# Designing a Minibinder for a DUF4376 Protein

The target is a DUF4376 domain-containing protein from Oscillospiraceae, possibly just one domain of it. Its site combines a helical surface with a short strand and nearby acidic loops.

Target sequence: MKIIKFQIVSEKNYGTEEKPDLRQVFNDKQCKYTETAYADALKEAYNGEVTVEDIPDTRPLHEIKSERQAENKAALAAWLASHPLTWLDGKRYGVEEQDQNELALNLMQYQANKAAGQPAVLEWHAQKEECRAFEEPEYTALSIAISAYVYPYRRYQEKIKAAIYNARTAEAVEAVVIDYAGVIVEEGDADV

Starting binder, 63 residues: SEEQAKAHYRRMLRYGRETGSPEEAEELAVELLAFILVKYEGLSPEEAERRAEEFIEEWRRRR

Computed backbone of the complex, before any changes:
């Protein structure tokens, strides 16, 4: 696992209030690597000097795997949250797991109300907008477009889940690369 | 635009091939593409259907 090492400096008075003797005191700090922790360490470190070291992770392998699986799940969630789908109305629609689940549930409820002869309204919203009515074919088109947009990332997530699951050492788990920005999607078809 | 619409349905068609439902995906793509070409591109229903069928034929020729 990666750790961050740096020194902080403080000032200590070795004299009296009347005859101060102010000296620098250095304290060694270390913590587990995260991007946030590294940025904070750079800000606090004496002379901005920060070292990153790889050391053995002594936790049980199943705990290391569980943490890595959670990192993979969080990475996809962050990617989808920052990459909404631009629809044909020129607006952005959310593609997060909750959006996908609610889209499906909303359609099921609409169809059930229709079949029961009850009032049925099919509404959905672009990001940061109020709901608007959708015709069922357009709602279906949007729902499927979202599913198809997300699918290559979900497939990649399952590949990474399997790689973590099959790793036999802490080092192998740590070596698994999680990179949703690098996922290849079909773009640049000349006729699109 | 029509190009944006086609991009959405190329994703859907790849999804259908990869999940084992390519014929269902093609039928749905023709129907949905024709609908949104009428709605967003202002085509007549007859012209929209023709363009959607051309799109599917092009898709099939690309393997």

Every structure and binding effect described here is computed, not measured. Each trial makes substitutions in the binder and is compared with the reference, the best design so far.

## Trial 1

Problem: Binder Leu32, in helix 2, rests against target Pro137 and Ala141. Rate L32F as positive, negative, or null for predicted affinity.

Solution: Negative, most likely. Phe32 also reaches target Thr140, but binder Arg14 loses a backbone hydrogen bond and binder Lys39 sits near the like-charged target Arg132. The larger ring may shift the binder's seating.

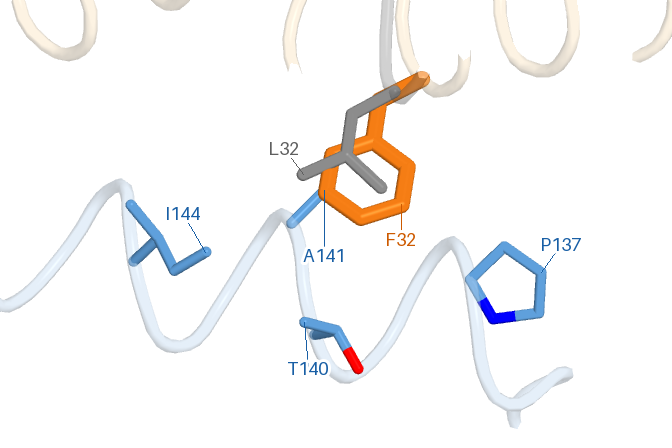
L32F beside target Pro137, Thr140, Ala141 and Ile144, with the old side chain gray, the new one orange and the target blue. The close-ups each come from a single predicted structure, whose polar contacts are dashed; the discussion ignores those that don't recur across predictions.

## Trial 2

Problem: Binder Ala7 touches target Val192, Glu18 forms a salt bridge with target Arg155, and Phe35 covers target Glu135, Pro137 and Glu138. Estimate whether A7Y, E18N and F35A together improve, impair, or maintain binding.

Solution: They likely impair it, by prediction. Tyr7 finds no steady partner, neutral Asn18 drops the salt bridge, and Ala35 keeps only target Pro137. Lost aromatic coverage is one plausible cause.

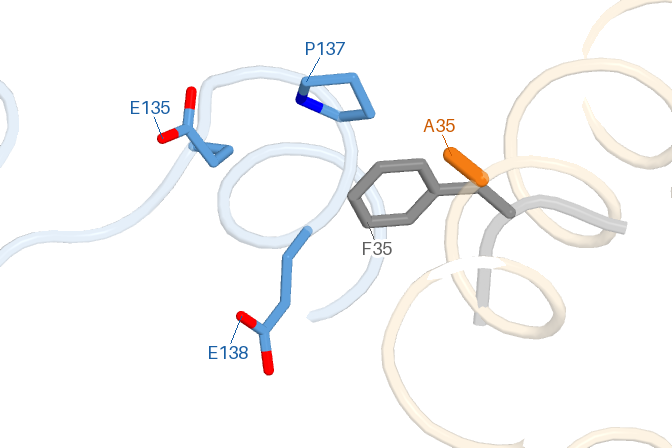
F35A beside target Glu135, Pro137 and Glu138.

## Trial 3

Problem: Binder Ala7 meets target Val192, and Arg11 lies against target Ala148 and Tyr149. Binder Tyr40 contacts target Leu88 and Asp89 and hydrogen-bonds to Glu138. Characterise the binding outcome of A7G, R11H and Y40L.

Solution: Predicted binding is greatly impaired, with no dependable placement of the binder. Leucine lacks tyrosine's hydroxyl and glycine can loosen a helix, so either could contribute.

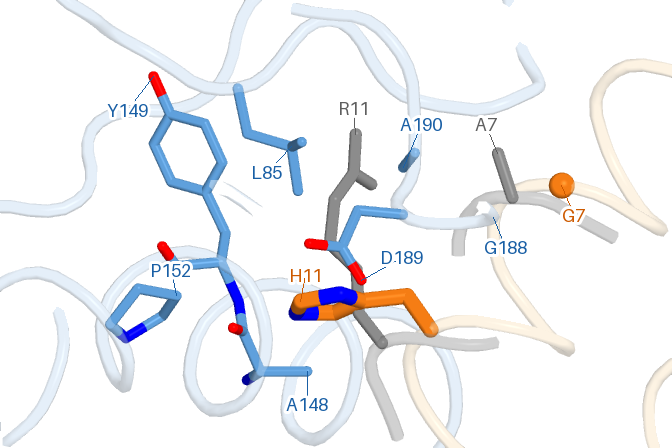
R11H and A7G near target Ala148, Tyr149, Gly188 and Asp189.

## Trial 4

Problem: Binder Glu18 pairs with target Arg155, Phe35 covers target Pro137, and Lys39 forms salt bridges with target Glu135 and Glu138. Is the E18N, F35K, K39R variant predicted to be the better binder?

Solution: No, it is predicted worse, and its position is uncertain. Added positive charge may not make up for a missing ring against proline, even between glutamates.

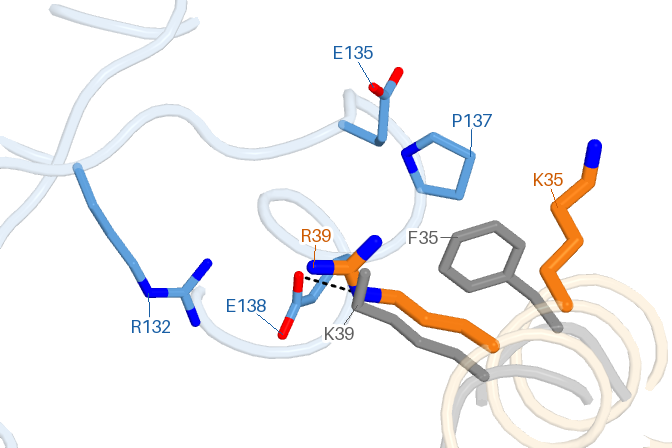
K39R and F35K near target Arg132, Glu135, Pro137 and Glu138.

## Trial 5

Problem: Binder Met12 contacts target Ile144, the loop residue Glu18 meets target Tyr151 and Arg155, and Glu58 in helix 3 has no steady partner. Rate M12A, E18F and E58I together for predicted affinity.

Solution: Strongly positive, and this variant becomes the reference. Phe18 now lies against target Ile144, which Ala12 only grazes, while Ile58 stays off the interface. Binder Arg17 gains a hydrogen bond to target Ser147, and binder Tyr9 and Tyr15 reach target Ala141 and Pro152 respectively. Shrinking position 12 may let the ring take over the nonpolar patch, though no substitution is tested alone.

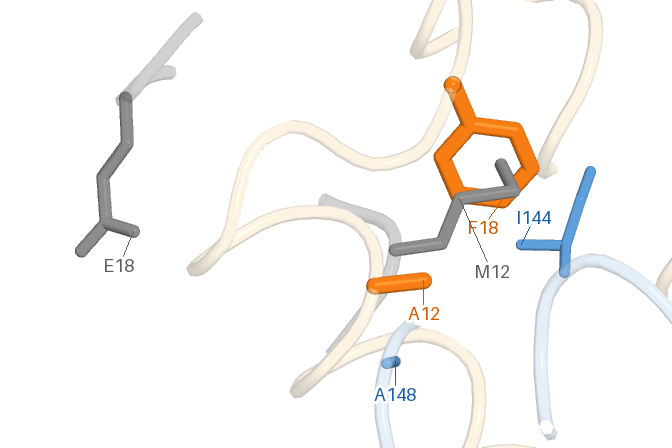
E18F and M12A near target Ile144 and Ala148, with the old binder laid onto the new pose.

## Trial 6

Problem: In helix 1, binder Gln4, Arg10 and Arg14 only brush target Leu88, Val192 and Asp191 respectively. Estimate the effect of Q4L, R10A and R14I on binding.

Solution: They likely impair it severely, and the prediction settles on no clear arrangement. Such light contacts explain little, although removing arginines may weaken attraction to the target's acidic tail.

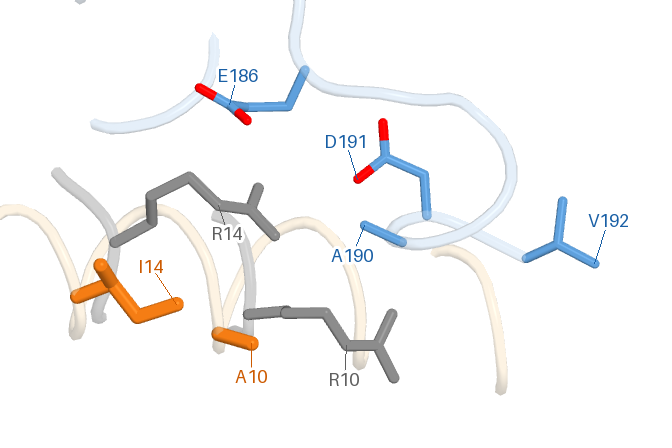
R14I and R10A near target Glu186, Asp191 and Val192, with the variant laid onto the reference pose.

## Trial 7

Problem: Binder His8 sits against target Leu85, Trp87 and Ala145, Tyr15 against target Tyr151 and Pro152, and Tyr40 against target Leu88, Asp89 and Glu138. Characterise the binding outcome of H8Y, Y15D and Y40N.

Solution: Modelled binding is greatly impaired, and the docking is unreliable. Tyr8 may crowd its niche, while Asp15 and Asn40 give up broad ring surfaces.

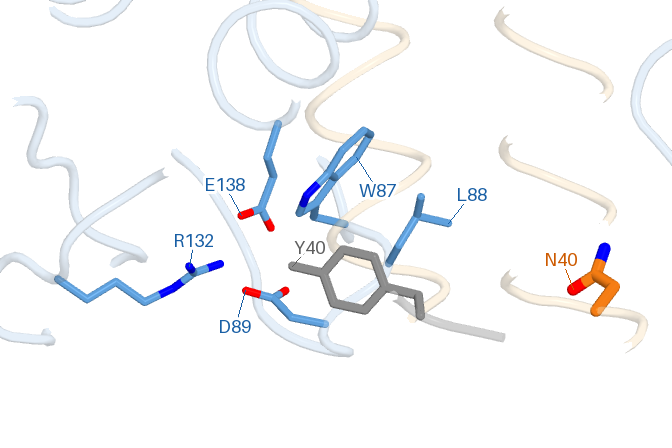
Y40N near target Trp87, Leu88, Asp89 and Glu138, with the variant laid onto the reference pose.

## Trial 8

Problem: Binder Glu3 has no steady partner, Ala5 touches target Leu88, and Tyr9 touches target Ala141. Is the E3T, A5P, Y9F variant predicted to bind better?

Solution: No, it is predicted far worse, without a trustworthy pose. Proline interrupts backbone hydrogen bonding and may distort helix 1, though the other substitutions could share responsibility.

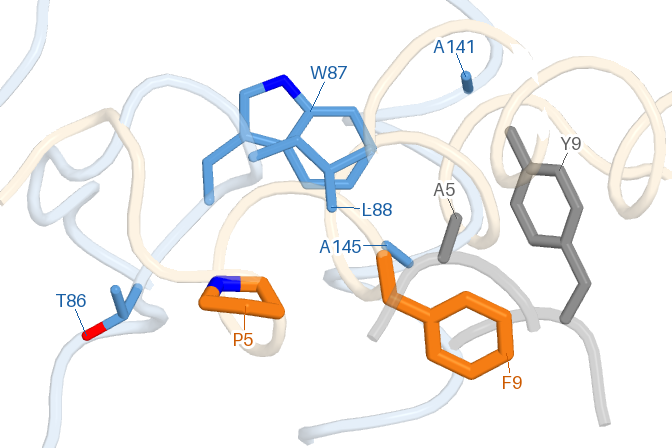
Y9F and A5P near target Trp87, Leu88 and Ala141, with the variant laid onto the reference pose.

## Trial 9

Problem: Binder Glu3 makes no lasting contact, while Arg11 and Leu28 skim target Ala148 and Ile144 respectively. Rate E3Y, R11K and L28E together for predicted affinity.

Solution: Positive, most likely, and all three enter the reference. The new side chains touch the target only lightly. Binder Tyr40 gains a hydrogen bond to target Trp87, while binder Lys39 loses its salt bridge to target Glu138. These contacts do not clearly explain the gain.

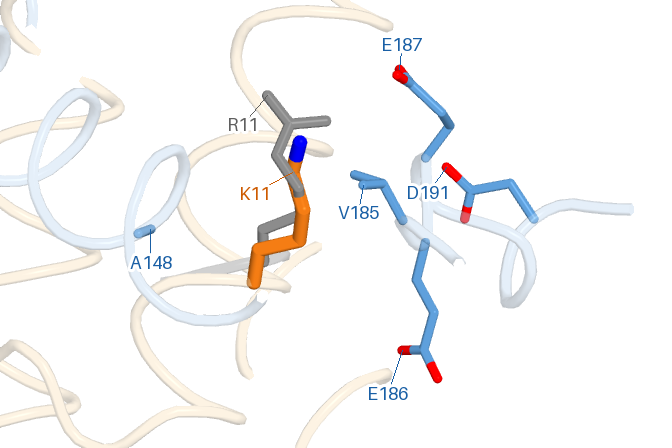
R11K near target Ala148, Val185 and Glu186.

## Trial 10

Problem: Binder Ala7 has no steady partner, Ala12 grazes target Ile144 and Ala148, and Glu28 grazes target Thr140 and Ile144. Estimate the effect of A7Y, A12V and E28L on binding.

Solution: A large impairment is predicted. Tyr7 and Leu28 make only faint contact, while Val12 presses against target Ile144, Ala145 and Ala148. Binder His8 loses target Ala145, and binder Tyr9 loses its hydrogen bond to target Ala141. Branched valine may wedge the helices apart, but its effect is not isolated.

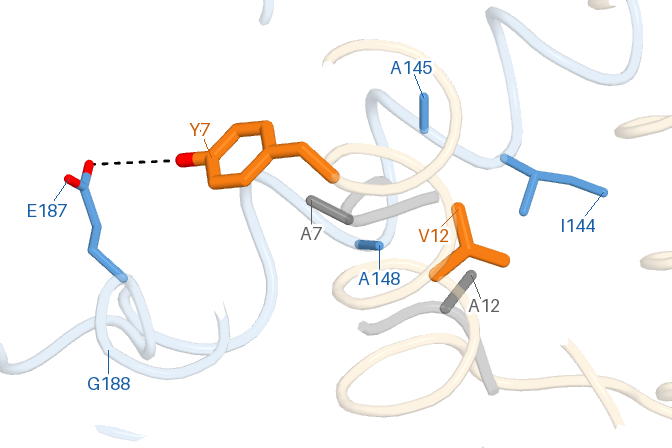
A12V and A7Y near target Ile144, Ala145, Ala148 and Glu187.

## Trial 11

Problem: Binder Tyr3 brushes the target's tail, Tyr9 hydrogen-bonds to the backbone of target Ala141, and Tyr40 hydrogen-bonds to target Trp87 and Glu138. Characterise the binding outcome of Y3F, Y9R and Y40N.

Solution: Predicted binding is greatly impaired, with no convincing complex. Arg9 brings charge to a nonpolar patch, and Asn40 is probably too short to span tyrosine's partners.

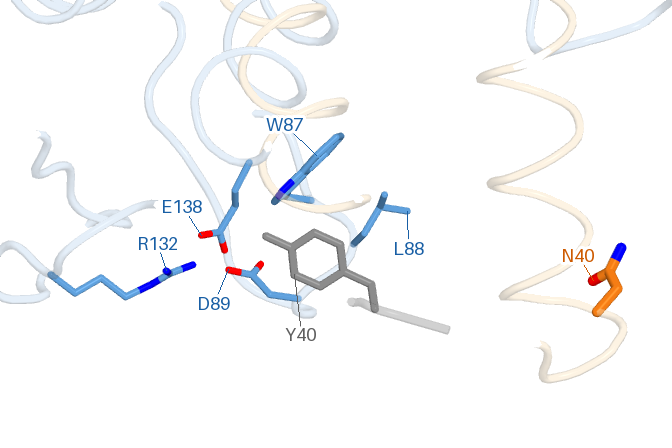
Y40N near target Trp87, Leu88 and Glu138, with the variant laid onto the reference pose.

## Trial 12

Problem: Binder Ala7 lacks a steady partner, Arg14 forms salt bridges with target Glu186 and Asp189, and Leu32 contacts target Pro137 and Thr140. Is the A7Y, R14M, L32F variant predicted to bind better?

Solution: No, it is predicted far worse and cannot be placed reliably. Methionine cannot form salt bridges, but L32F was unfavorable alone and A7Y has accompanied earlier losses, so the cause is unresolved.

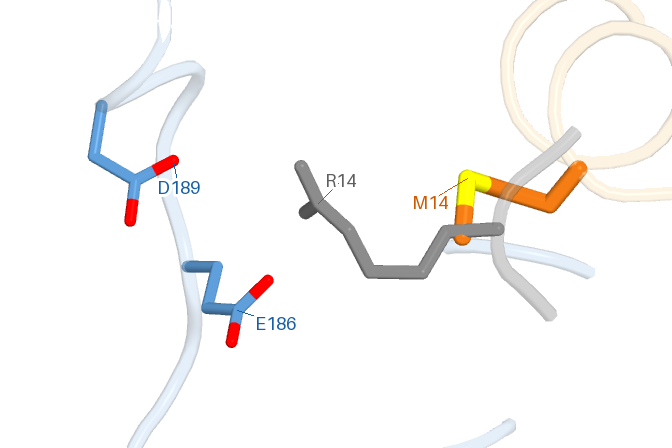
R14M near target Glu186 and Asp189, with the variant laid onto the reference pose.

## Trial 13

Problem: Binder Arg10 lightly touches target Gly188, Ala12 target Ile144 and Ala148, and Glu41 target Leu88. Rate R10W, A12T and E41S together for predicted affinity.

Solution: Strongly negative, with the binding geometry left uncertain. Threonine branches like valine and may fit poorly at position 12, though bulky Trp10 could also interfere.

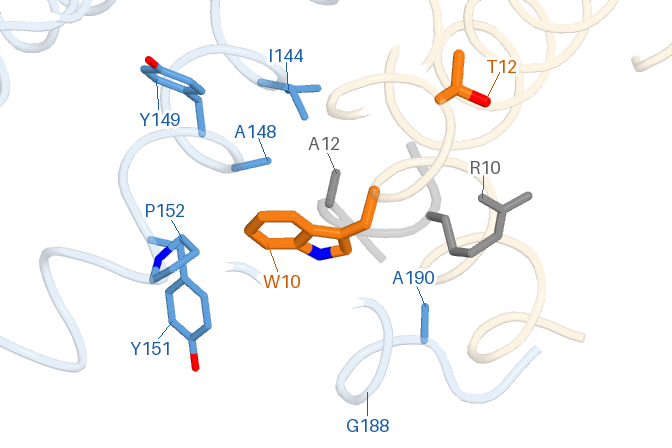
R10W and A12T near target Ile144, Ala148 and Gly188.

## Trial 14

Problem: Binder Tyr9 lies against target Ala141 and Ile144 and hydrogen-bonds to the Ala141 backbone. Estimate whether Y9L improves, impairs, or maintains binding.

Solution: It likely improves predicted binding, and Leu9 joins the reference. Leucine makes no steady target contact, yet binder Tyr15 reaches target Ala148 and binder Lys39 regains its salt bridge to target Glu138. A smaller nonpolar side chain may let both helices settle better.

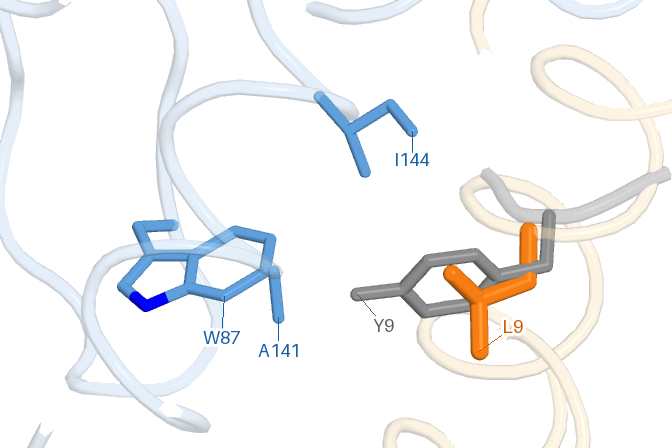
Y9L near target Trp87, Ala141 and Ile144.

## Trial 15

Problem: Binder Lys11 skims target Ala148 and Glu186. Characterise the binding outcome of K11R.

Solution: Predicted binding is essentially unchanged, so the reference keeps lysine. Arg11 only brushes target Ala148. Either positive residue seems acceptable, suggesting that R11K contributed little in Trial 9.

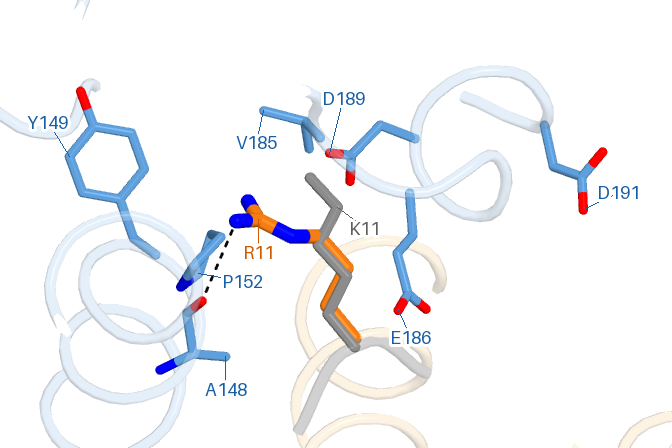
K11R near target Ala148, Glu186 and Asp189.

## Trial 16

Problem: Binder Arg10 has no steady partner, Arg14 pairs with target Glu186, and Tyr15 covers target Ala148, Tyr151 and Pro152. Is the R10H, R14M, Y15H variant predicted to bind better?

Solution: No, it is predicted comparable, and the reference stands. His15 keeps the same partners, and Met14 touches target Glu186 without a salt bridge. His10 meets target Gly188 and hydrogen-bonds to the Asp189 backbone. Added contact with the tail may offset the lost charge pairing.

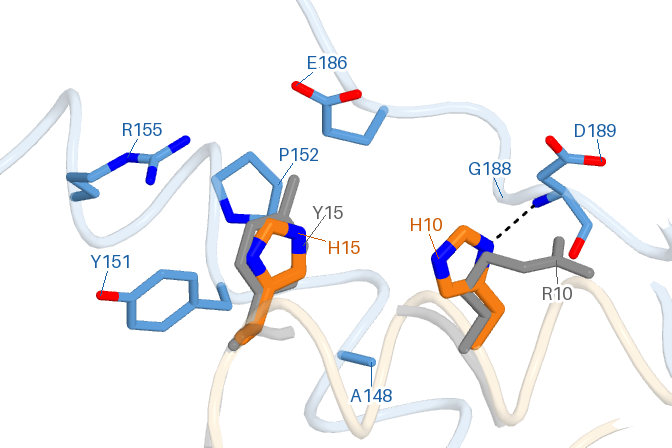
Y15H and R10H near target Ala148, Tyr151, Pro152, Gly188 and Asp189.

## What the Target Wants

The best design comes from Trial 14 and carries E3Y, Y9L, R11K, M12A, E18F, L28E and E58I. It is predicted to bind far better than the start, with a confidently modelled interface.

Final binder: SEYQAKAHLRKALRYGRFTGSPEEAEEEAVELLAFILVKYEGLSPEEAERRAEEFIEIWRRRR

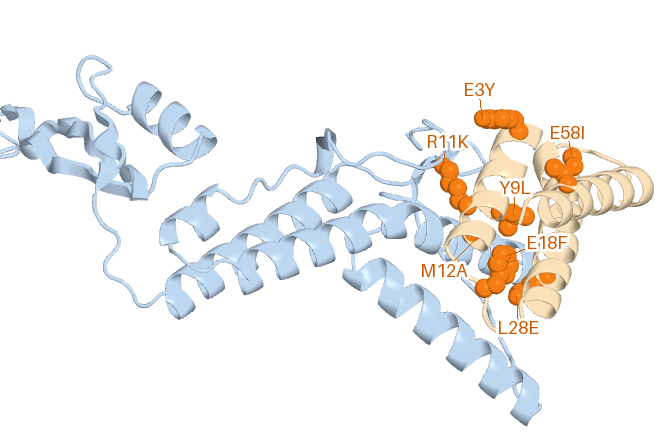
The final complex, with the target pale blue, the binder pale orange and side chains that differ from the start as orange spheres.

Along the target's helical surface, the predictions favor rings backed by compact neighbors. Binder Phe18 covers target Ile144, a tyrosine or perhaps histidine at position 15 covers target Ala148, Tyr151 and Pro152, and binder Arg17 hydrogen-bonds to target Ser147. Alanine at position 12 and leucine at positions 9 and 32 suit this arrangement.

Around target Trp87 and Leu88, the favored designs keep binder Ala5, His8, Ile36 and Tyr40, whose side chain supplies both packing and hydrogen bonds. Binder Phe35 covers target Pro137, and positively charged Lys39 pairs with target Glu135 and Glu138. Binder Arg14 pairs with target Glu186, but appears replaceable when other tail contacts form.

The predictions argue against phenylalanine at binder position 32. More tentatively, since the substitutions came in groups, they disfavor removing the rings at 35 or 40, branched residues at 12, tyrosine at 7 and proline in helix 1.